# Recognition of an Elstera ribbon-helix-helix protein by a nanobody

The target is a ribbon-helix-helix domain-containing protein from Elstera, or possibly one domain of it: MPTHPDTRPPRRASPLLSDSTLRCQTVRIGTRRTSLRLEPEMWDALETITRLTGRSLPQVMTDIDLYRQQSSLTSAVRVVILKFFRAAALDSAAPPTHWLDSAIRPPRATPPERQRA

The starting binder is a nanobody, numbered sequentially rather than by an antibody scheme: QVKLQESGGGLVQPGGSLRLSCASSVPDFRDWNLGWYRQAPGKQRELVAGINPFGVPNYADSVKGRFTISRDDAKNTVFLQMNSLTTEDTAVYYCNAKWIYRDEEYSYWGQGTQVTVSS

Folding the sequences together gives this model.
């Protein structure tokens, strides 16, 4: 028998980047490459965004980087994901490219509307 | 070739119900915005109801609470349940599928189905 039946979990150290649930991928932004570390659910969300809008991941990342101002790229990406899916619920009649453009750009910047039926 | 085929139109008395269906051959149907539009004689075509790829509907004010749009992505079909019909609902109803891919809009229409509400 153990000399100390301690049922408390050990104090959890902060995860090292290599030991976390984050997944690292290299993404292209314009002519450069950078590493981006996101949860698998965030990579899945980006895949959905690219599929619904038809925009490539490099195009999406380049636009996020352009408009993020002083936010980190990782923070800006997470916010864009949140805003995109929020727009799908709240502006449901708009096309997915509109949800993405409004998620990337500041609230006062309104992109021109895309071609209609 | 993409095709949309409406069915379920007909003649109905005021207060009655109809269910429209639209079978679609668009590729990757789950990614498309789907909609029902209607056009009465001498009027412009108007949106009645839409449903996005996440199943979130939107409705024209004139039909809210009476009509329900739904989609069955496994069957590539969009539906419009129309309840409490009035003579003002008389129109040709058109199915529409829209998708924007690489900044190109793809939009396809069915041939329409007549709905007539009269005593």
């Amino acid at each position: 028998m153990p000399t100390h039946p301690d049922t408390r979990p050990p104090r959890r150290a902060s995860p090292l980047l290599s030991d976390s649930t984050l997944r690292c991928q290299t993404v292209r932004i314009g002519t450069r490459r950078t590493s981006l570390r996101l949860e698998p659910e965030m990579w899945d969300a980006l895949e959905t965004i690219t599929r619904l809008t038809g925009r490539s991941l490099p195009q999406v990342m380049t636009d996020i980087d352009l408009y993020r101002q002083q936010s980190s790229l990782t923070s800006a990406v997470r916010v864009v994901i949140l805003k995109f899916f929020r727009a799908a619920a709240l502006d449901s009649a708009a096309p997915p490219t509109h949800w993405l453009d409004s998620a990337i750009r500041p609230p006062r910047a309104t992109p021109p509307e895309r071609q209609r039926a | 070739q993409v095709k949309l085929q409406e069915s379920g139109g007909g003649l109905v008395q005021p207060g009655g119900s109809l269910r429209l269906s639209c079978a679609s051959s668009v590729p990757d149907f789950r990614d498309w915005n789907l909609g029902w539009y209607r056009q009465a004689p001498g009027k412009q075509r108007e949106l009645v109801a839409g449903i996005n790829p996440f199943g979130v509907p939107n409705y024209a004010d004139s039909v809210k609470g009476r009509f329900t749009i739904s989609r069955d992505d496994a069957k590539n079909t969009v539906f419009l349940q129309m309840n409490s019909l009035t003579t003002e609902d008389t129109a040709v109803y058109y199915c529409n599928a829209k998708w924007i891919y690489r900044d190109e809009e793809y939009s396809y229409w069915g041939q329409g189905t007549q709905v007539t509400v009269s005593s």

All structures and binding outcomes described here are computational estimates, and none has been measured.

## CDR2, CDR3 and the target surfaces beneath them

Round 1 introduces N58T and D103R into the parent sequence, the best design at any given point and initially the starting nanobody. Binder Asn58 rests against target Ala93, and binder Asp103 forms a salt bridge with target Arg55. Predicted binding is reduced, and the variant cannot be placed reliably on the target. Facing one arginine with another may turn attraction into repulsion, although N58T could also contribute.

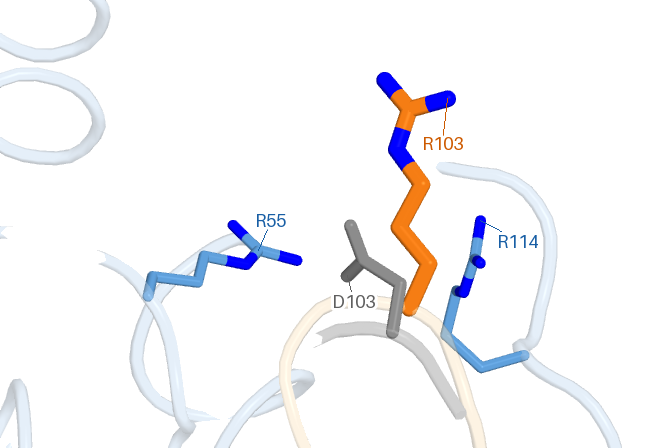
D103R near target Arg55 and Arg114, overlaid on the parent's pose, with the old side chain gray, the new one orange and target residues blue. These views use one predicted model apiece and draw its polar contacts as dashes; the description keeps to bonds found in a majority of the models.

In round 2, I100S replaces a CDR3 isoleucine that lies against target Pro95 and Thr97. The mutation is predicted to weaken binding, and no dependable pose emerges. Serine is small and polar, so it probably leaves bare a surface that the isoleucine's hydrocarbon covers.

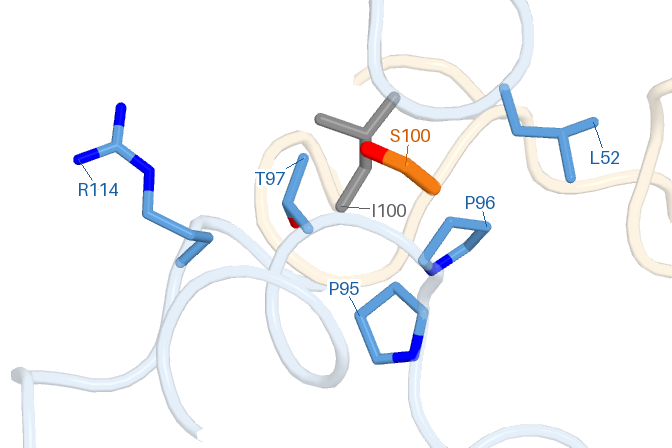
I100S overlaid on the parent's pose, with target Pro95, Pro96 and Thr97.

Round 3 makes F54W in CDR2, where the phenylalanine sits in a largely hydrophobic pocket of target Thr48, Leu52, Phe85, Ala88 and Trp99. This is expected to reduce affinity, and the binder's position becomes uncertain. Tryptophan is still aromatic, but its double ring may be the wrong size and shape for the space.

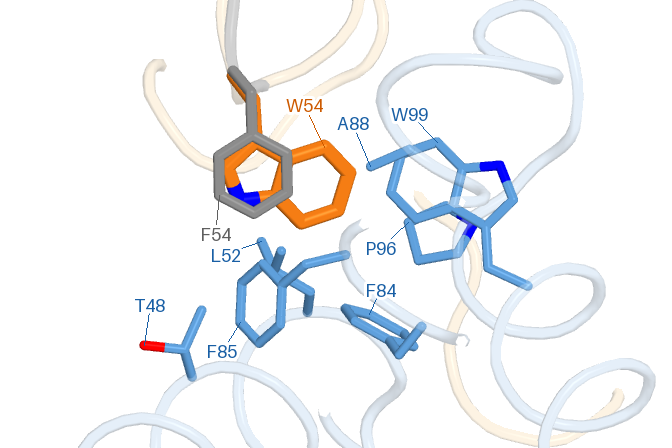
F54W overlaid on the parent's pose, among target Thr48, Leu52, Phe85, Ala88 and Trp99.

Round 4 brings R102T. Binder Arg102 touches target Gly54, and their backbones share a hydrogen bond. Predicted binding is reduced, with no well-defined complex. Threonine can make the same backbone bond in principle, but its short, branched side chain may favor a different loop shape.

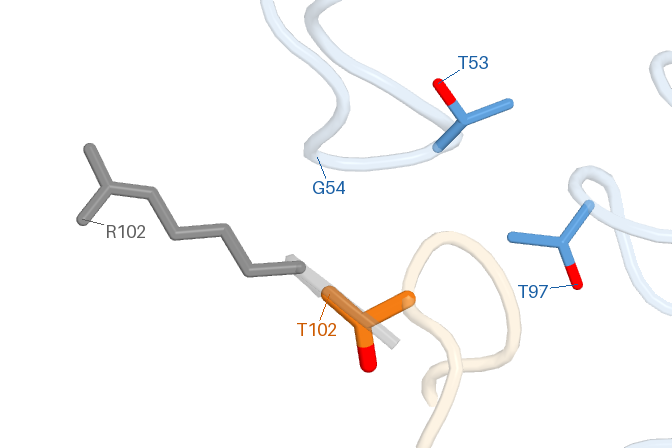
R102T overlaid on the parent's pose, near target Thr53, Gly54 and Thr97.

K98R and I100N come together in round 5. Binder Lys98 has no consistent contact with the target, while Ile100 covers target Pro95 and Thr97. The pair is predicted to diminish binding and yields no reliable pose. As with serine, a small polar group at position 100 plausibly gives up nonpolar contact, though the effect of K98R cannot be separated.

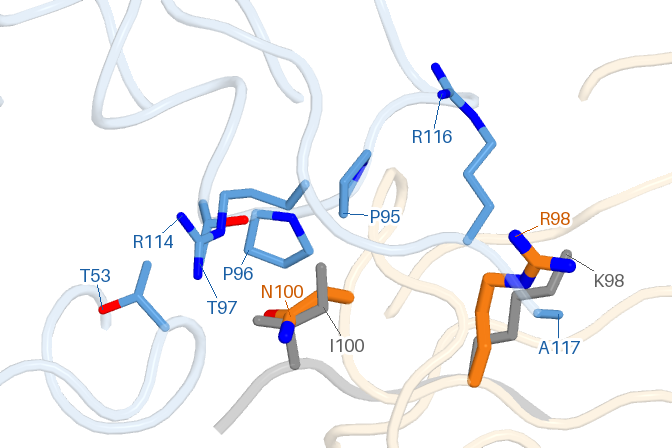
I100N and K98R overlaid on the parent's pose, with target Thr53, Pro95, Pro96 and Thr97.

Round 6 combines D31Y with F54S. Binder Asp31 lies against target Arg51 and Leu52, forming a salt bridge with the arginine, and Phe54 fills the hydrophobic pocket. Predicted binding is reduced, and the arrangement of the two proteins is unresolved. Losing the charge pair or emptying the pocket could each account for this.

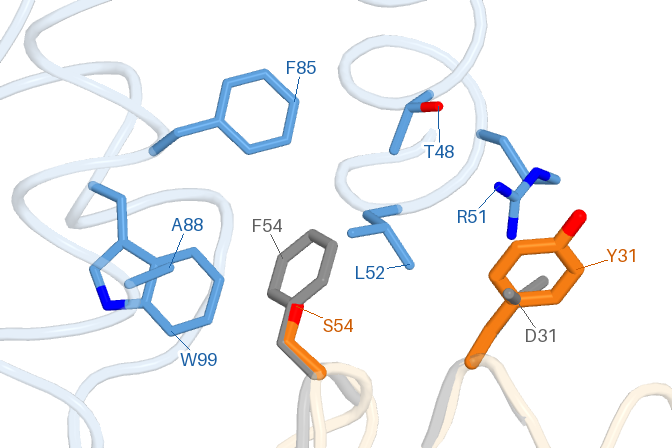
F54S and D31Y overlaid on the parent's pose, near target Arg51, Leu52, Phe85 and Trp99.

## CDR1 and its neighbors

Round 7 pairs N33Q with R102K. Binder Asn33 only grazes target Ala94, Pro95 and Pro96, and Arg102 holds its backbone hydrogen bond to target Gly54. Predicted binding is greatly improved, and the variant becomes the parent sequence. Gln33 now hydrogen-bonds to the backbone of target Ser92 and Ala94, while Lys102 merely brushes target Thr53 and Gly54. Glutamine's extra methylene appears to bring the amide within reach of the target loop. That is the likelier source of the gain, but neither mutation is tested alone.

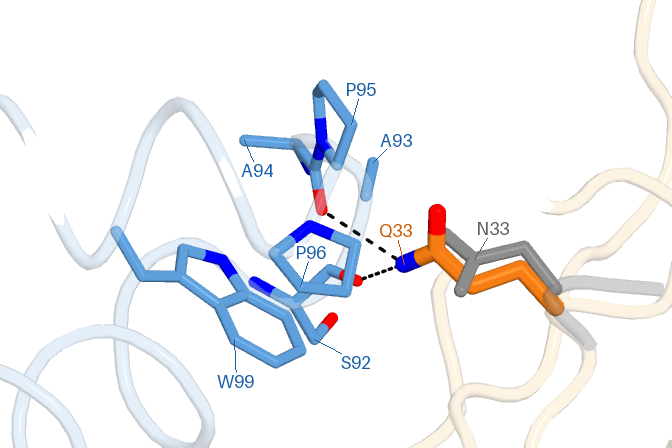
N33Q beside the target loop from Ser92 to Pro96.

In round 8, the mutations are R30Y and Y101Q. Binder Arg30 lies near the similarly charged target Arg51, and Tyr101 leans on target Gly54. Together they are expected to reduce affinity. Tyr30 finds no lasting contact, Gln101 still meets target Gly54, and the salt bridge from binder Asp103 to target Arg55 disappears. Any relief of repulsion seems to be outweighed, perhaps by a shift in CDR3.

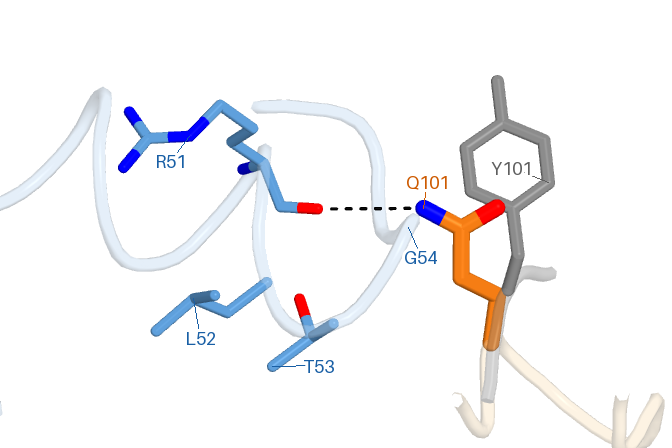
Y101Q with target Arg51, Leu52, Thr53 and Gly54.

Round 9 makes R30H and N52D. Binder Arg30 is again the charge close to target Arg51, while Asn52 hydrogen-bonds to the backbone of target Ala88 and touches target Trp99. Predicted binding is sharply reduced, and no trustworthy pose remains. Aspartate lacks asparagine's side-chain hydrogen-bond donor and puts a charge beside an aromatic ring, which may explain the loss, though R30H could share in it.

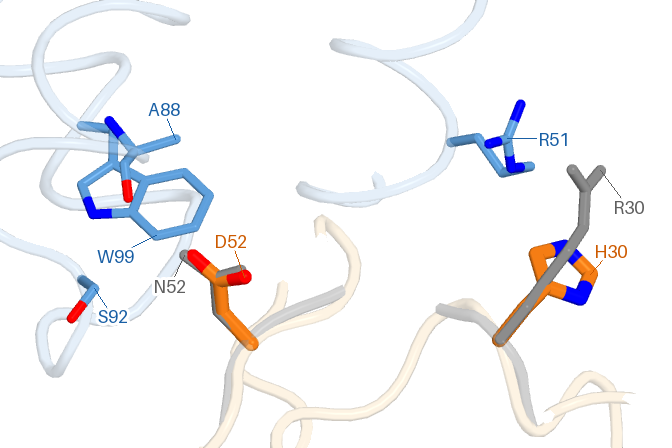
N52D and R30H overlaid on the parent's pose, with target Arg51, Ala88, Ser92 and Trp99.

## The helical face of the target

Round 10 introduces V56E, at a CDR2 valine that nestles against target Ala89 and Ser92. It is predicted to weaken binding severely, leaving the pose undetermined. Glutamate is longer and charged, and neither of these small target residues offers it a countercharge.

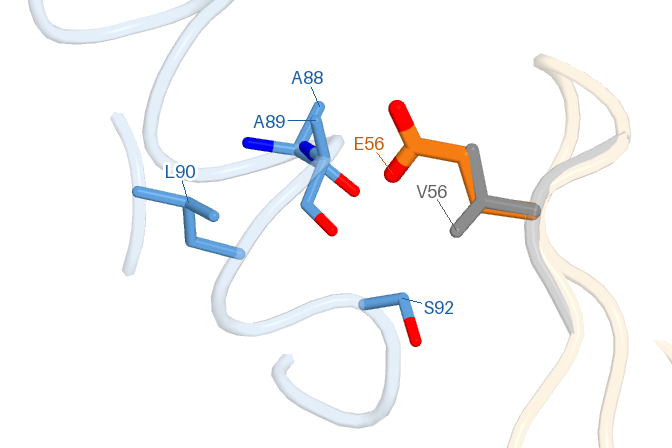
V56E overlaid on the parent's pose, near target Ala88, Ala89, Leu90 and Ser92.

In round 11, P53Y replaces the binder proline that contacts target Leu52. Predicted binding is strongly reduced, and the complex is no longer modelled with confidence. Proline restricts the backbone and may hold the turn that presents binder Phe54, whereas tyrosine removes that restraint and adds bulk.

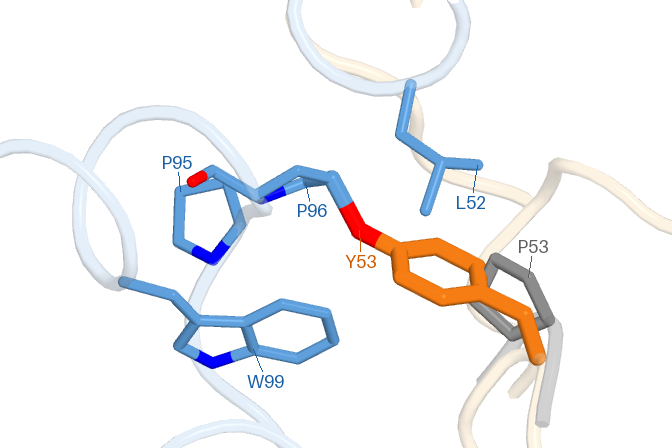
P53Y with target Leu52, Pro95, Pro96 and Trp99.

Round 12 combines D31E and F54M, altering the binder's salt bridge to target Arg51 and the ring in the hydrophobic pocket. The pair is expected to reduce affinity greatly, and it gives no dependable pose. Charge is preserved at one site and hydrophobicity at the other, so geometry probably matters at one or both. Glutamate reaches farther than aspartate, and methionine lacks a rigid, flat face.

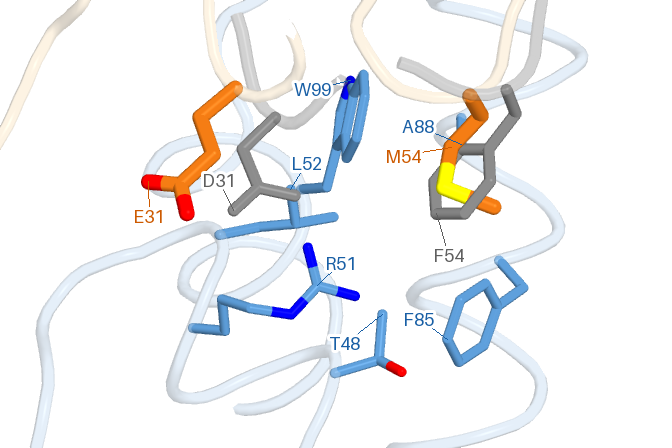
F54M and D31E among target Thr48, Arg51, Leu52, Phe85, Ala88 and Trp99.

## The target loops and the adjoining pocket

Round 13 makes D103G, removing the binder side chain that forms a salt bridge with target Arg55. This is predicted to boost binding, and the variant becomes the parent sequence. Gly103 only skims target Gly54. Elsewhere, binder Asn58 gains a hydrogen bond to target Ser92, while Ile100 loses contact with target Pro95 and Tyr101 with target Gly54. These contacts do not clearly explain the gain, but glycine's flexibility may let the binder settle differently. The salt bridge appears dispensable here, so its loss alone may not explain rounds 1 and 8.

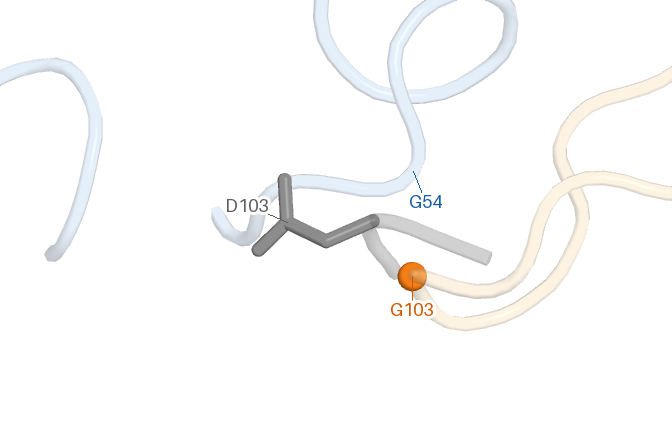
D103G near target Gly54, with the earlier binder overlaid on the new pose.

Round 14 brings F54Y, adding a hydroxyl to the binder ring enclosed by target Thr48, Leu52, Phe85, Ala88 and Trp99. Predicted binding is drastically reduced, and the pose becomes unreliable. The hydroxyl may be crowded, or buried without a partner. Together with F54W, this suggests a pocket closely matched to phenylalanine.

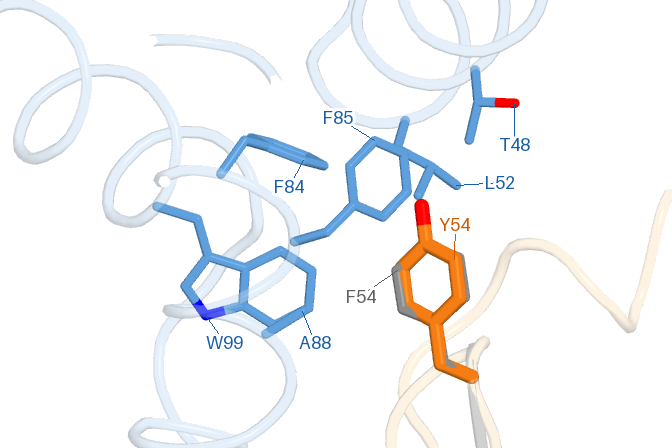
F54Y overlaid on the parent's pose, among target Thr48, Leu52, Phe85, Ala88 and Trp99.

In round 15, D31Y accompanies Q33N. Binder Asp31 pairs with target Arg51, and Gln33 bonds to the backbone of target Ser92 and Ala94. The combination is predicted to diminish binding greatly, and the binder has no well-supported placement. Both polar anchors of CDR1 are probably compromised, one by losing its charge and the other its reach, though their shares are unknown.

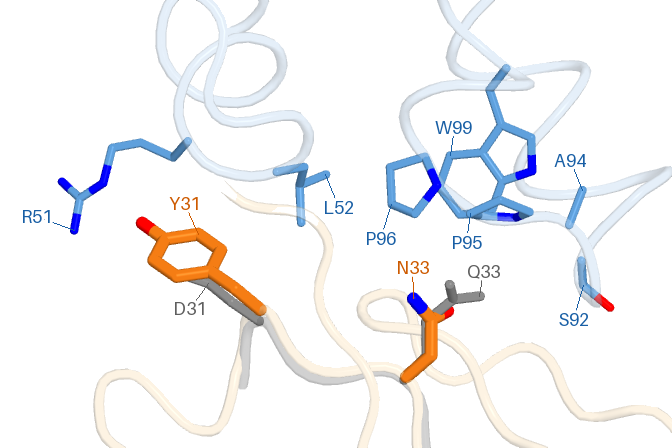
Q33N and D31Y with target Arg51, Leu52, Ser92 and Ala94.

Round 16 makes V56L. In the current parent, binder Val56 touches target Ala89 and Ser92 and hydrogen-bonds to that serine through its backbone. A large loss of affinity is expected. Leu56 keeps the contact with Ala89 but loses both interactions with Ser92. Since leucine and glutamate both extend farther than valine, a compact side chain may be what lets CDR2 lie close to the target.

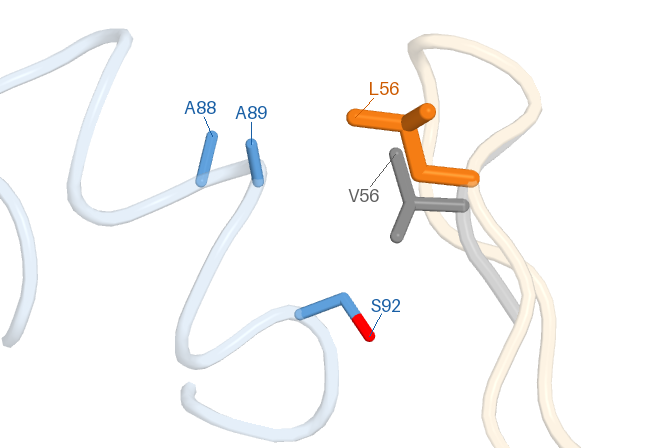
V56L beside target Ala88, Ala89 and Ser92.

Round 17 pairs P57S with N58F. Binder Pro57 lightly touches target Ser92, while Asn58 hydrogen-bonds to that serine and rests against target Ala93. Predicted binding is markedly reduced, with no credible pose. Phenylalanine's side chain cannot replace the hydrogen bond, and serine may loosen the backbone, so either mutation could be responsible.

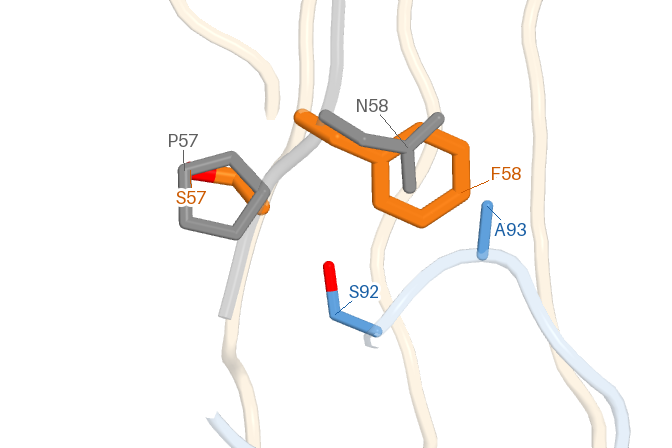
N58F and P57S next to target Ser92 and Ala93.

## CDR1 and CDR3 at the proline-rich stretch

Round 18 introduces W32Y and I100W. Binder Trp32 makes no persistent target contact, and Ile100 now lies against target Thr53. The pair is predicted to strengthen binding and is carried into the parent sequence. Tyr32 likewise has no regular partner, but Trp100 spans target Thr53, Pro95, Pro96 and Thr97. Backbone hydrogen bonds also form from binder Lys102 to target Gly54 and from binder Gly103 to target Thr53. Aromatic rings stack well against prolines, so the broad indole plausibly drives the gain, although an indirect effect of W32Y cannot be excluded.

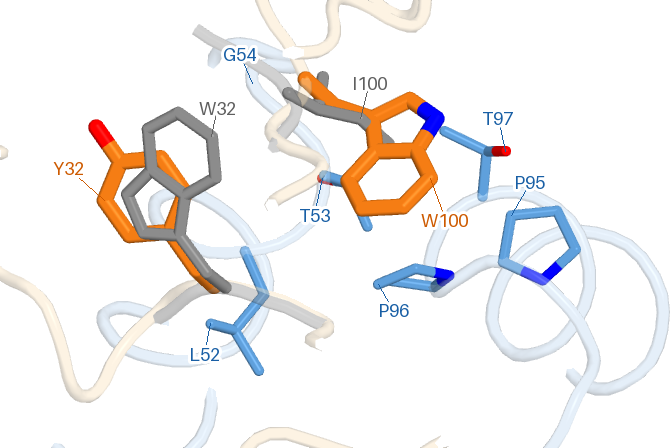
I100W and W32Y with target Thr53, Gly54, Pro95, Pro96 and Thr97.

Round 19 combines Q33N and W100E. Binder Gln33 bonds to the backbone of target Ser92 and Ala94, and Trp100 covers target Thr53 and Pro95 through Thr97. Predicted binding is greatly reduced. Asn33 only brushes the target from Ala93 to Pro96, while Glu100 touches and hydrogen-bonds to target Thr97. CDR3 also rearranges: binder Trp99 bonds to the backbone of target Leu52, Tyr101 regains target Gly54, and Lys102 switches its backbone bond to target Thr53, which Gly103 releases. The new contacts apparently cannot make up for those lost, although the two mutations are not separated.

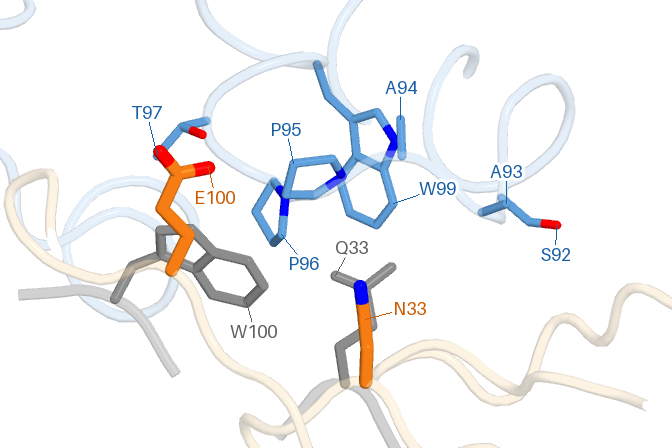
W100E and Q33N beside the target stretch from Ser92 to Thr97.

## What the target asks of a binder

The best design overall comes from round 18 and carries W32Y, N33Q, I100W, R102K and D103G. Its interface is modelled with confidence, and its predicted binding is greatly improved over the start.

Its sequence is: QVKLQESGGGLVQPGGSLRLSCASSVPDFRDYQLGWYRQAPGKQRELVAGINPFGVPNYADSVKGRFTISRDDAKNTVFLQMNSLTTEDTAVYYCNAKWWYKGEEYSYWGQGTQVTVSS

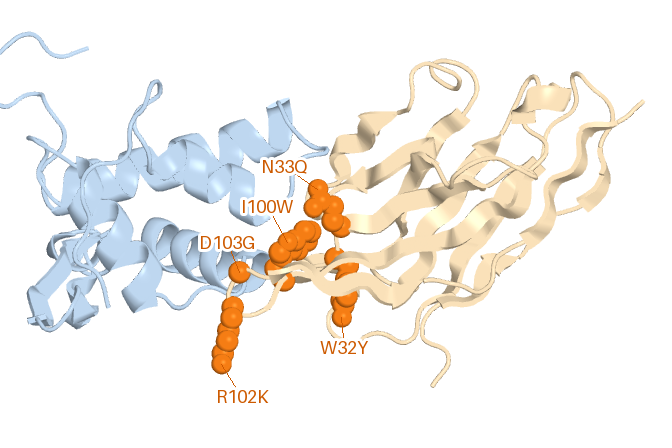
The final complex, with the target pale blue, the binder pale orange and the side chains that differ from the start as orange spheres.

The predictions favor keeping CDR2 as it is. Binder Phe54 fills the pocket of target Thr48, Leu52, Phe85, Ala88 and Trp99, where even tyrosine and tryptophan are disfavored. Around it, they favor a rigid Pro53 against target Leu52 and a compact, nonpolar Val56 against target Ala89 and Ser92. Binder Asn52, Pro57 and Asn58 complete the contact with the target between Ala88 and Ala93, though the evidence for them comes from paired mutations.

In CDR1, also on paired evidence, the predictions favor a short acidic side chain at position 31 for target Arg51 and a glutamine at position 33, long enough to reach the backbone of target Ser92 and Ala94. In CDR3 they favor a broad hydrophobic side chain at position 100 over target Pro95 through Thr97, with Lys102 and a flexible Gly103 bringing the binder's backbone against target Thr53 and Gly54. The salt bridge to target Arg55 appears optional.

The changes to avoid, according to these predictions, are small or charged polar residues at binder position 100, a branched threonine at 102, longer side chains at 56, and any reshaping of Pro53 or Phe54. At this site, even a substitution that looks conservative can carry a large predicted cost.